# Antibody substitutions against phosphoenolpyruvate--glycerone phosphotransferase

The target is phosphoenolpyruvate--glycerone phosphotransferase from the Terrabacteria group.

Target sequence: MVGLVIVSHSEKIAEGVRDLAKQIAGEAVRIEAAGGVADHKIGTDALRIEHAIRLADTGDGAVVLLDLGSAVLSTETALEFLDDARRGRVLIADAPLVEGTMTAAICASTGASLKEVVSAAKEACNANKL

Starting antibody Fv, numbered sequentially along each chain: VH: QVQLVQSGAEVKKPGASVKVSCKASGYTFLLYRMVWVRQAPGQGLEWMGDLQTVSGRAFYSENFKGRVTMTRDTSTSTVYMELSSLRSEDTAVYYCARLDVSFDTLDHWGQGTLVTVSS VL: DIQMTQSPSSLSASVGDRVTITCQASQDILFNLSWYQQKPGKAPKLLIYYANILEDGVPSRFSGSGSGQDYTLTISSLQPEDFATYYCLQFSVRSQTFGQGTKLEIK

Computed backbone of the complex, before any changes:
């Protein structure tokens, strides 16, 4: 089952999005939060992201969702710490953080493939609130 | 104490190449990226590219792609920038700077290396 | 690439003045902006990151603000050591780009 990694510059945002996604998608989907830096400061931590990836990927890969585009740099750094096999099954979704995570989590809970989960996350950018 | 120490000034002719070194100390080299920024006399700062020290993979600004190569030696904690096919407009001070991806900052800078390209 | 346009290009001010420098991005950069101070013959120095967070050791007279495409550096009471050139830098998308700079001179 594809796992999810929630990256945010805020520890609380990453944890809140994870908690909501777990409620919606159930416990079978591995959803890990990697937000903030030490001492609850704002920022991104490549070692936290790496650790979250290792927990979320149970063999079928993981999808990373981000709050701000600059989190891509920390995530790329985290990917370089992984072995080649795991790195090859981790994809970053270009999606809104909250809506993309909810859509990705539901899709992953159906046993969908890594590419299908990424596509589901990206489609969230087309949803309107009004 | 974070230090970035660059190699000395260079004078080159048009068409030559230059290789500038930046030796890092006082921090865990592989946890940070290294950026090269240049500044022509009386001009602003120009981003040239950045290097992932873990993998050695570099990302170049489009203005320099094809002429710039960035490399590192992890055993000496040293980053290199090589600029080829030099032109007079490449006369500038070249800086290395540590990129802290955690905060998206260039938080420590080398002293700069003046490269003069003249006929 | 994102274009970063600073205003003004240069500015003269007196010690004690309130100074504002603006930086406009060609697209929304979502607070991913930092400010640097450079004195002649010196490397740039980080002042502010994430638009409004002061780097450690930077005096509280410096502040940053803005959102979207429009960002501002403010010096609340100008000191003699603040005469320098100031640069913004966007981190929203690769390749990262500097503004062209704002030179702050003594009046």
């Amino acid at each position: 089952m594809v796992g999810l990694v929630i990256v945010s510059h805020s520890e609380k945002i990453a944890e809140g999005v994870r908690d909501l996604a777990k409620q919606i998608a159930g416990e079978a989907v591995r959803i890990e939060a990697a937000g903030g830096v030490a001492d609850h400061k704002i920022g991104t931590d490549a070692l936290r992201i790496e650790h979250a990836i290792r927990l979320a990927d149970t063999g079928d890969g993981a999808v990373v969702l981000l709050d701000l585009g600059s989190a891509v740099l920390s995530t790329e750094t985290a990917l370089e710490f992984l072995d080649d096999a795991r790195r090859g099954r981790v994809l970053i979704a270009d999606a809104p953080l909250v809506e993309g995570t909810m859509t990705a989590a539901i899709c992953a809970s159906t046993g969908a493939s890594l590419k299908e989960v990424v596509s589901a996350a990206k489609e969230a950018c087309n949803a309107n609130k009004l | 104490q974070v230090q970035l120490v660059q190699s000395g000034a260079e004078v080159k002719k048009p068409g030559a190449s230059v290789k500038v070194s930046c030796k890092a100390s006082g921090y865990t080299f592989l946890l940070y990226r290294m950026v090269w920024v240049r500044q022509a006399p009386g001009q602003g700062l120009e981003w040239m590219g950045d290097l992932q020290t873990v993998s050695g993979r570099a990302f170049y600004s489009e203005n320099f792609k094809g002429r710039v190569t960035m490399t590192r030696d992890t055993s000496t904690s040293t980053v290199y920038m090589e600029l080829s096919s030099l032109r007079s407009e490449d006369t500038a001070v070249y800086y290395c700077a540590r990129l802290d991806v955690s905060f998206d900052t260039l938080d420590h800078w080398g002293q700069g290396t003046l490269v003069t390209v003249s006929s | 690439d994102i274009q970063m346009t600073q205003s003004p290009s240069s500015l003269s001010a007196s010690v004690g003045d309130r100074v504002t420098i603006t930086c406009q991005a060609s697209q929304d950069i979502l607070f991913n902006l930092s400010w640097y101070q450079q004195k002649p013959g010196k490397a740039p120095k980080l002042l502010i990151y994430y638009a409004n967070i002061l780097e450690d050791g930077v005096p509280s007279r410096f502040s940053g603000s803005g959102s979207g495409q429009d960002y501002t550096l403010t010096i609340s009471s100008l000191q003699p050591e603040d005469f320098a050139t100031y640069y913004c830098l966007q981190f929203s998308v690769r390749s990262q780009t500097f503004g062209q700079g704002t030179k702050l001179e003594i009046k």

All structures and outcomes here come from computational predictions, and none has been measured.

## The heavy-chain CDR-H3 and CDR-H2 loops

The first variant is heavy-chain V101M+F103Y, both in CDR-H3. Val101 lies against the target's Leu73 and Ser74 and hydrogen-bonds through its backbone to Thr44 and Ser74, while Phe103 rests on the target's Val37. The pair is predicted to be neutral, so the starting design stays. Met101 reaches the target's Thr77 but loses the Ser74 bond, Tyr103 still covers Val37, and heavy-chain Gln52 gains a bond to the target's Glu76 backbone. Similar side chains seem to do much the same job here.

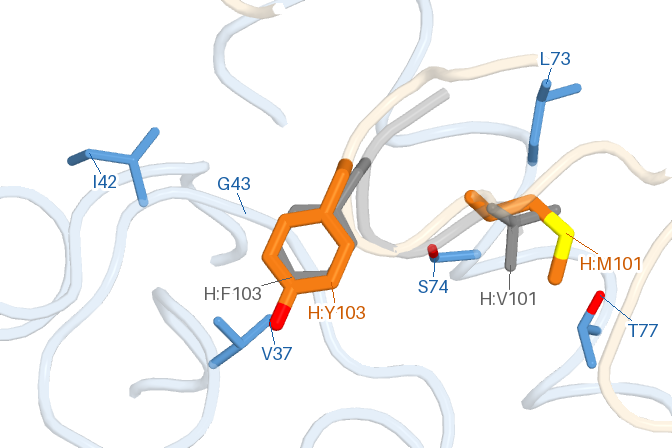
Heavy-chain V101M+F103Y near Val37, Leu73, Ser74 and Thr77, with old side chains in gray, new ones in orange and target residues in blue. These views use one predicted model apiece and draw its polar contacts as dashes; the description keeps to bonds found in a majority of the models.

Heavy-chain Q52H+F59K moves to CDR-H2, where Gln52 sits against the target's Glu80 and Phe59 grazes its Glu76. This variant ranks worse and is dropped. The model cannot place the antibody reliably, so there are no new contacts to interpret. A lysine near a glutamate looks attractive on paper, but either substitution could be behind the loss.

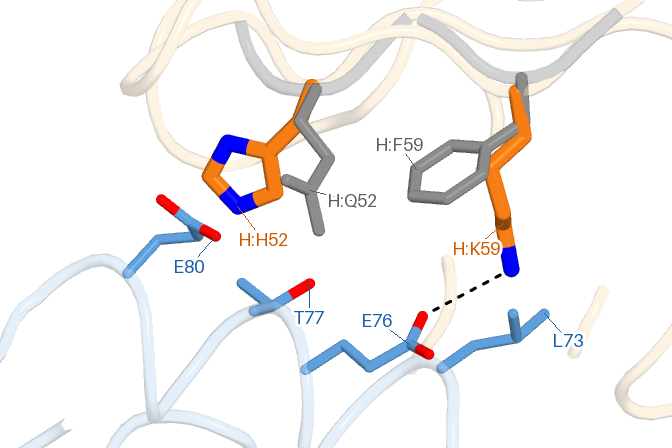
Heavy-chain Q52H+F59K with the target's Leu73, Glu76, Thr77 and Glu80.

Heavy-chain F59L+V101Y alters both Phe59, at the edge of the target's Glu76, and Val101, on its Leu73 and Ser74. Predicted affinity falls sharply, and no dependable binding mode emerges. Since methionine was tolerated at 101, one plausible reading is that a rigid tyrosine ring cannot fit where a flexible chain can. A contribution from Leu59 cannot be excluded.

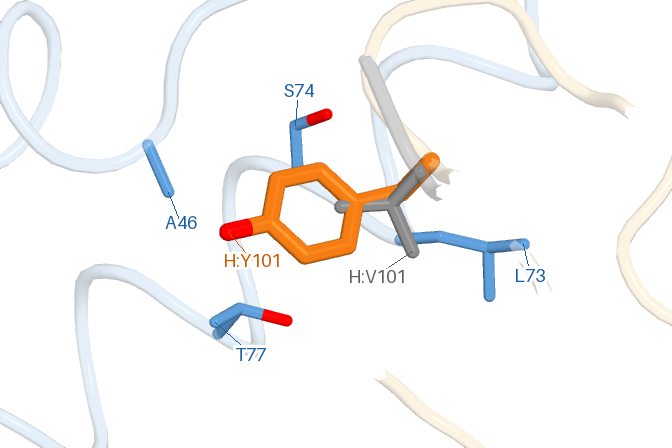
Heavy-chain V101Y with the target's Ala46, Leu73, Ser74 and Thr77.

Next comes heavy-chain V54S+S102D. Val54 contacts the target's Glu80 and Phe81, and Ser102 hydrogen-bonds to the target's Thr44 backbone through both its own backbone and its side chain. The result is a large predicted loss, with the docking left uncertain. Serine offers Phe81 less nonpolar surface, and aspartate brings negative charge near the target's Asp45, so both are reasonable suspects.

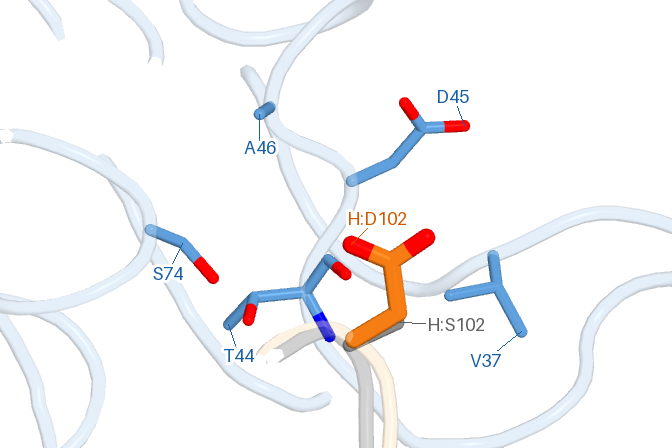
Heavy-chain S102D with the target's Val37, Thr44, Asp45, Ala46 and Ser74.

Heavy-chain S102E+D104V replaces two hydrogen-bonding residues in CDR-H3: Ser102, paired with the target's Thr44, and Asp104, paired with its Ser70. Predicted binding is weaker, and again the complex has no trustworthy geometry. Glutamate cannot donate a hydrogen bond as the serine hydroxyl can, and valine has no polar group for Ser70. Their separate effects are unknown.

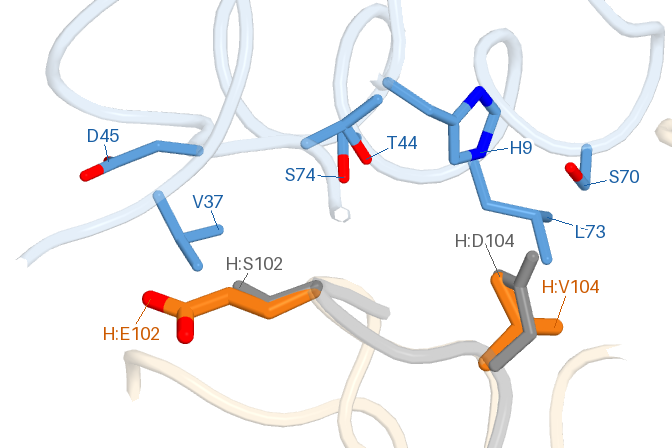
Heavy-chain S102E+D104V with target residues including Thr44, Asp45 and Ser70.

## Heavy-chain contacts with the target's Glu76 and Glu80

Heavy-chain R33N takes away a CDR-H1 arginine that forms a salt bridge with the target's Glu76. Predicted affinity hardly moves, and the starting design remains the best design so far. Asn33 only brushes the target's Thr77. Heavy-chain Gln52 also loses its contact with Glu80, and heavy-chain Val101 its bond to Thr44. The salt bridge apparently adds little overall, perhaps because pairing the charges barely repays the cost of pulling them out of water.

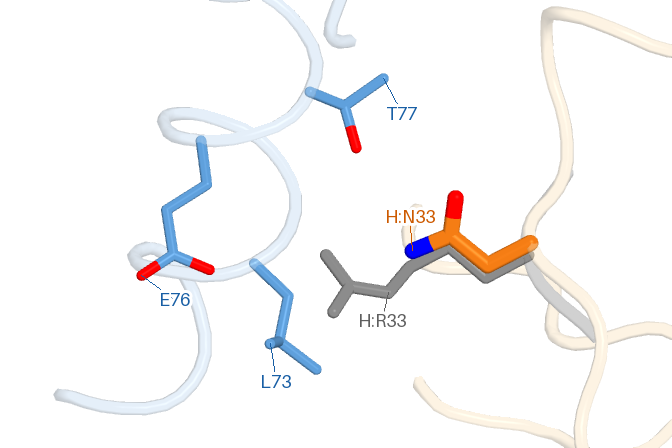
Heavy-chain R33N with the target's Leu73, Glu76 and Thr77.

Heavy-chain R57H changes another salt bridge, from Arg57 in CDR-H2 to the target's Glu80. The variant ranks about the same and is not kept. The shorter histidine makes no lasting contact with the target, which suggests that this ion pair is also dispensable when removed alone.

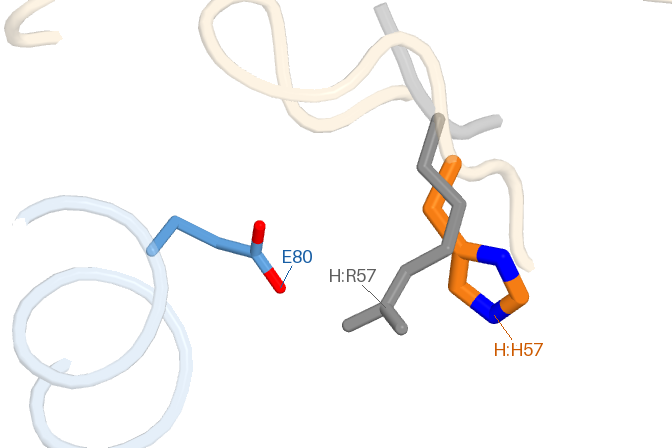
Heavy-chain R57H with the target's Glu80.

With heavy-chain F59W, the phenylalanine that skims the target's Glu76 becomes a larger aromatic residue. The substitution is predicted to be neutral and is set aside. Trp59 makes the same marginal contact, so the extra ring probably finds nothing to bury. The earlier lysine and leucine came with other substitutions, leaving it open whether this position needs to be aromatic.

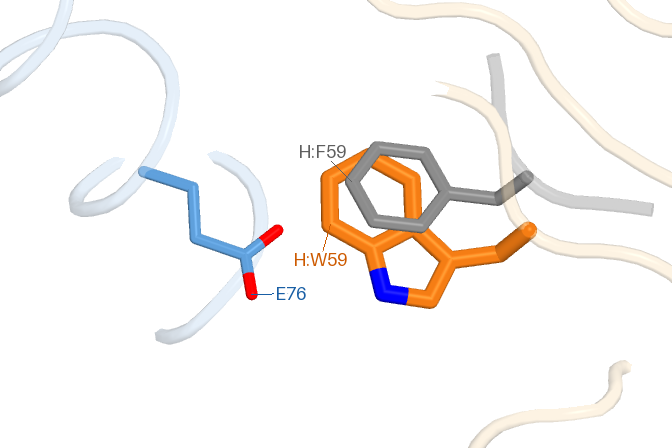
Heavy-chain F59W with the target's Glu76.

## The target's Thr44 loop and the edges of the site

Heavy-chain V54G+S102F removes the valine side chain from the target's Glu80 and Phe81 and puts a ring in place of the serine bonded to its Thr44. This ranks far worse, and the model settles on no reliable arrangement. Glycine would give up the nonpolar contact, while phenylalanine may crowd the Thr44 loop. The pairing does not separate these explanations.

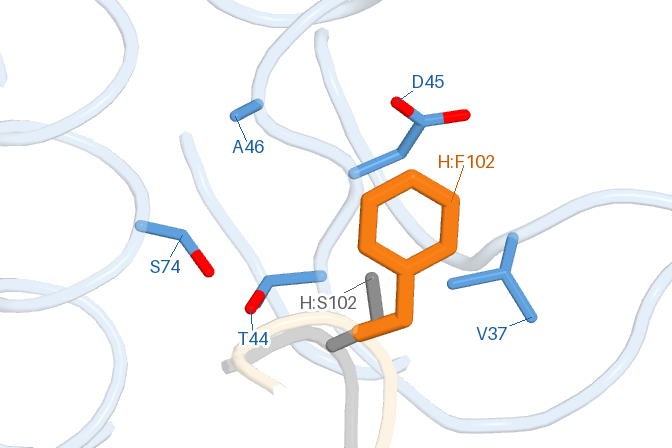
Heavy-chain S102F with the target's Val37, Thr44, Asp45, Ala46 and Ser74.

Heavy-chain S102Y changes only the serine that bonds to the target's Thr44 backbone. Predicted binding is much weaker, with no credible docked structure. This time the loss belongs to position 102 alone. Tyrosine has a hydroxyl too, but holds it much farther out on a bulky ring. The likely requirement is a residue small enough to let the two backbones meet, which would also fit the aspartate, glutamate and phenylalanine variants.

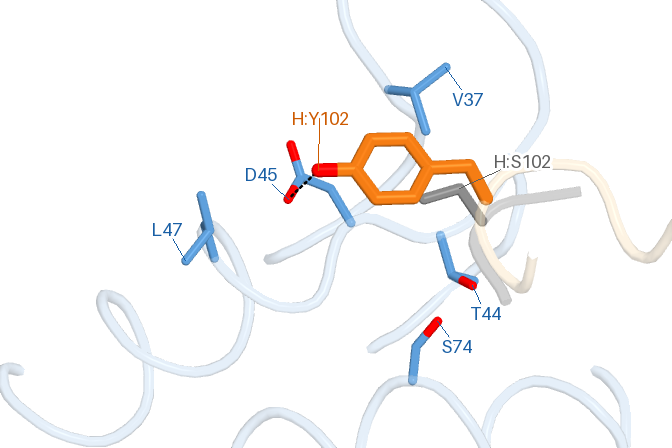
Heavy-chain S102Y with the target's Val37, Thr44, Asp45, Leu47 and Ser74.

In CDR-L3, light-chain S92L enlarges a serine that lightly contacts the target's Gly69 and Ser70. The substitution is predicted to be deleterious and is discarded. Leu92 does settle against the target's Leu68 and forms a backbone hydrogen bond with Ser70. However, heavy-chain Gln52 and Arg57 both lose hold of the target's Glu80. The leucine may shift the whole antibody, improving the local fit at the expense of the far side.

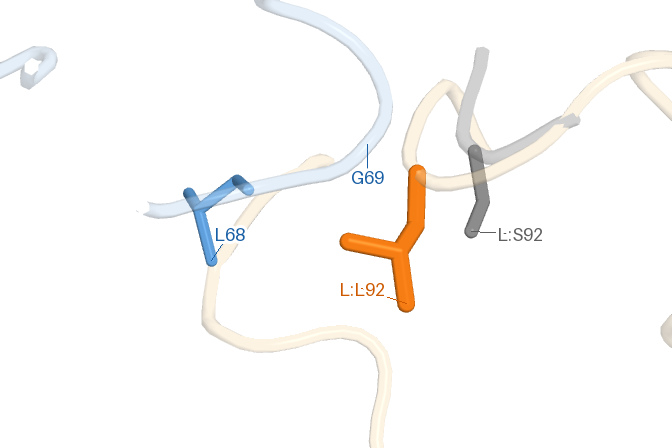
Light-chain S92L with the target's Leu68 and Gly69.

Heavy-chain S55R+S102G replaces Ser55, which leans on the target's Glu80, and Ser102, the partner of its Thr44. Predicted affinity falls, so neither is kept. Arg55 forms salt bridges with the target's Glu80 and Asp84 and bonds to the backbone of Glu80 and Leu82. It also presses against the target's like-charged Arg87, and heavy-chain Arg57 loses its salt bridge. Gly102 keeps the backbone bond to Thr44, consistent with a need for small size, but lacks the hydroxyl bond. Charge repulsion, the missing hydroxyl or both could outweigh the new contacts.

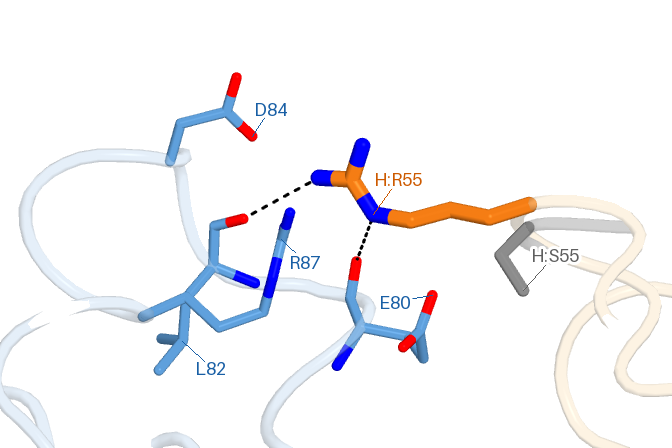
Heavy-chain S55R with the target's Glu80, Leu82, Asp84 and Arg87.

## Around the target's Leu73 and His9

Heavy-chain R33Y+D100N replaces Arg33, the salt-bridge partner of the target's Glu76, and Asp100, a CDR-H3 residue with no persistent target contact. The predicted gain is large, and this becomes the best design so far. Tyr33 lies against the target's Leu73, Asn100 still makes no stable contact, and heavy-chain Gln52 leaves Glu80.

Removing the arginine was neutral with asparagine at 33, so covering Leu73 with a ring is an appealing explanation. Yet D100N could matter too, by removing a negative charge near an acidic target surface or by altering the loop's shape. Both are carried forward.

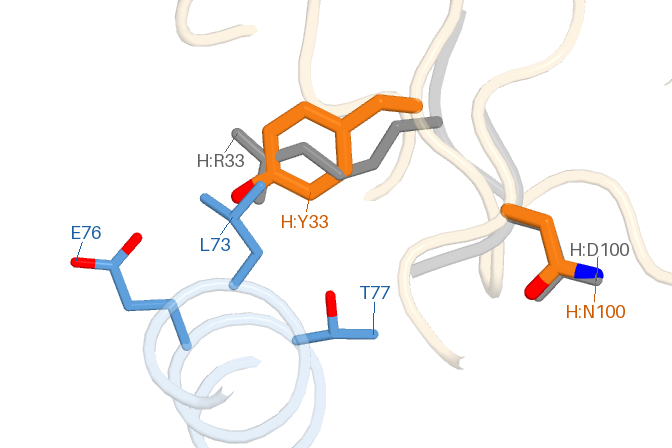
Heavy-chain R33Y+D100N with the target's Leu73, Glu76 and Thr77.

On that background, light-chain Y50W changes a CDR-L2 tyrosine that hydrogen-bonds to the target's His9 and rests against His9 and Ile42. Predicted binding is stronger, making this the best design so far. Trp50 keeps the contact with both residues but loses the hydrogen bond. Its broader ring probably covers the patch better, and that seems to count for more than the hydroxyl did.

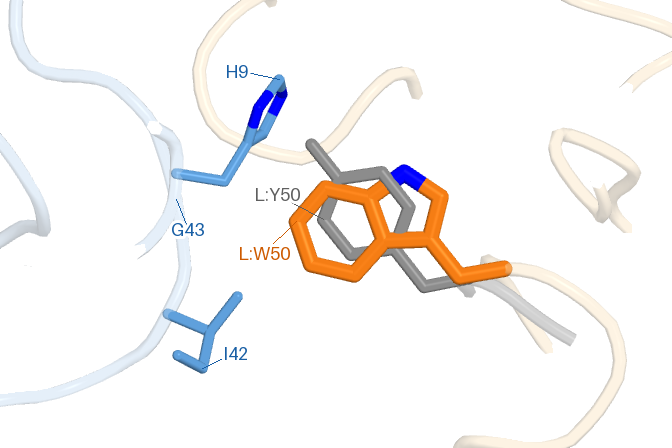
Light-chain Y50W with the target's His9, Ile42 and Gly43.

Heavy-chain Y33F+F103S removes the hydroxyl from the ring on the target's Leu73 and replaces the phenylalanine on its Val37. The variant ranks worse and is not adopted. Phe33 still contacts Leu73, whereas Ser103 no longer engages the target and light-chain Trp50 loses Ile42. The contacts point toward the missing ring at 103, where tyrosine was tolerated earlier, although a role for the Tyr33 hydroxyl remains possible.

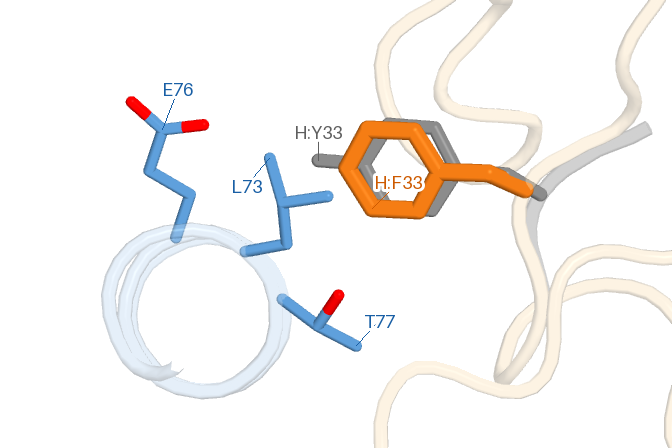
Heavy-chain Y33F with the target's Leu73, Glu76 and Thr77.

Heavy-chain V101I slightly extends the valine that sits on the target's Leu73 and Ser74 and, in this background, bonds through its backbone to Thr44. Predicted affinity is essentially unchanged, so valine stays. Ile101 adds contact with the target's Thr77, its backbone bonds to Ser74 instead of Thr44, and heavy-chain Phe103 picks up the target's Gly43. As with methionine, there appears to be room for a somewhat longer aliphatic chain but no reward for it.

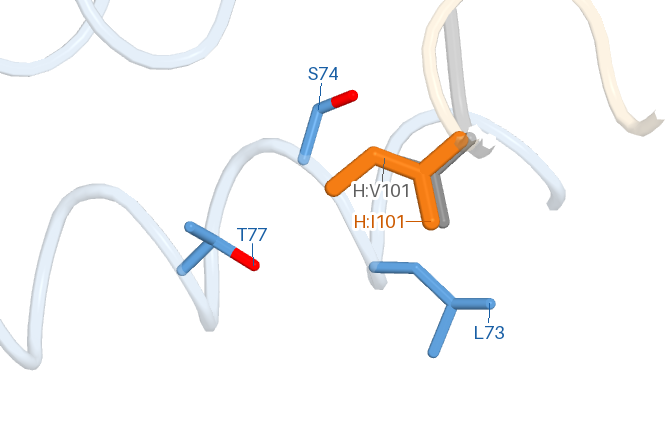
Heavy-chain V101I with the target's Leu73, Ser74 and Thr77.

Heavy-chain L99F + light-chain F91K changes two neighbors of the target's Leu73: Leu99 in CDR-H3 only grazes it, while Phe91 in CDR-L3 sits firmly against it. The combination is predicted to be beneficial and is kept. The roles swap, with Phe99 now against Leu73 and Lys91 at its margin, and heavy-chain Asp104 loses its bond to the target's Ser70. A ring at 99 may cover the leucine from a better angle, with Lys91 making room, but neither substitution was tried alone and the contacts do not clearly explain the gain.

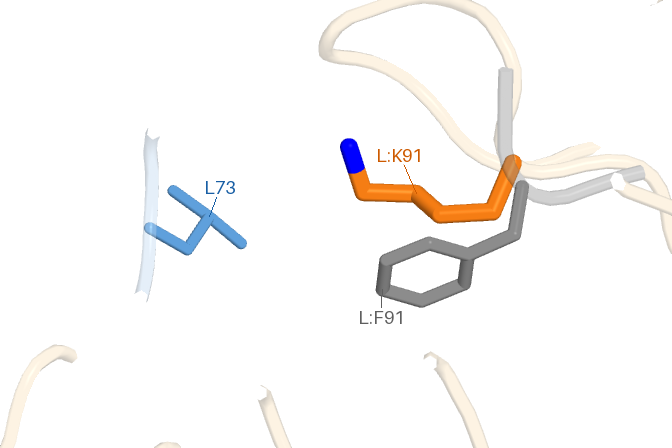
Light-chain F91K with the target's Leu73.

## The complete interface

The best design overall combines heavy-chain R33Y+L99F+D100N with light-chain Y50W+F91K. It ranks far better than the start, and its interface is modelled with confidence.

Final sequence: VH: QVQLVQSGAEVKKPGASVKVSCKASGYTFLLYYMVWVRQAPGQGLEWMGDLQTVSGRAFYSENFKGRVTMTRDTSTSTVYMELSSLRSEDTAVYYCARFNVSFDTLDHWGQGTLVTVSS VL: DIQMTQSPSSLSASVGDRVTITCQASQDILFNLSWYQQKPGKAPKLLIYWANILEDGVPSRFSGSGSGQDYTLTISSLQPEDFATYYCLQKSVRSQTFGQGTKLEIK

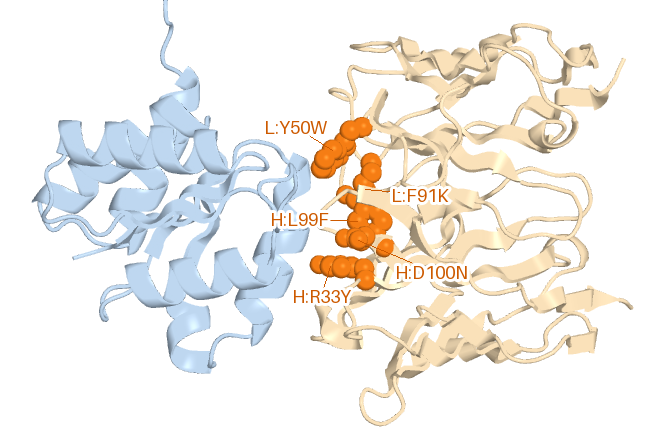
The whole final complex, with the target in pale blue, the antibody in pale orange and side chains that differ from the start as orange spheres.

The predictions favor nonpolar cover for the target's Leu73, supplied by aromatic rings at heavy-chain 33 and 99 and an aliphatic residue at heavy-chain 101. The supporting patches also suit rings: light-chain Trp50 on the target's His9 and Ile42, and heavy-chain Phe103 on its Val37. Heavy-chain Leu30, Leu31 and Val54 cover the target's Phe81, though none was varied alone.

The clearest polar preference is at the target's Thr44 backbone, where the predictions favor keeping heavy-chain Ser102, small and able to donate a hydrogen bond. The heavy-chain salt bridges to the target's Glu76 and Glu80 seem optional, although Arg57 remains in the final design.

The predictions argue against bulk at heavy-chain 102 and leucine at light-chain 92. On the less certain evidence of paired substitutions, they also disfavor an acidic residue at heavy-chain 102, tyrosine at 101, arginine at 55 beside the target's Arg87, and shrinking the side chains at 54 or 103.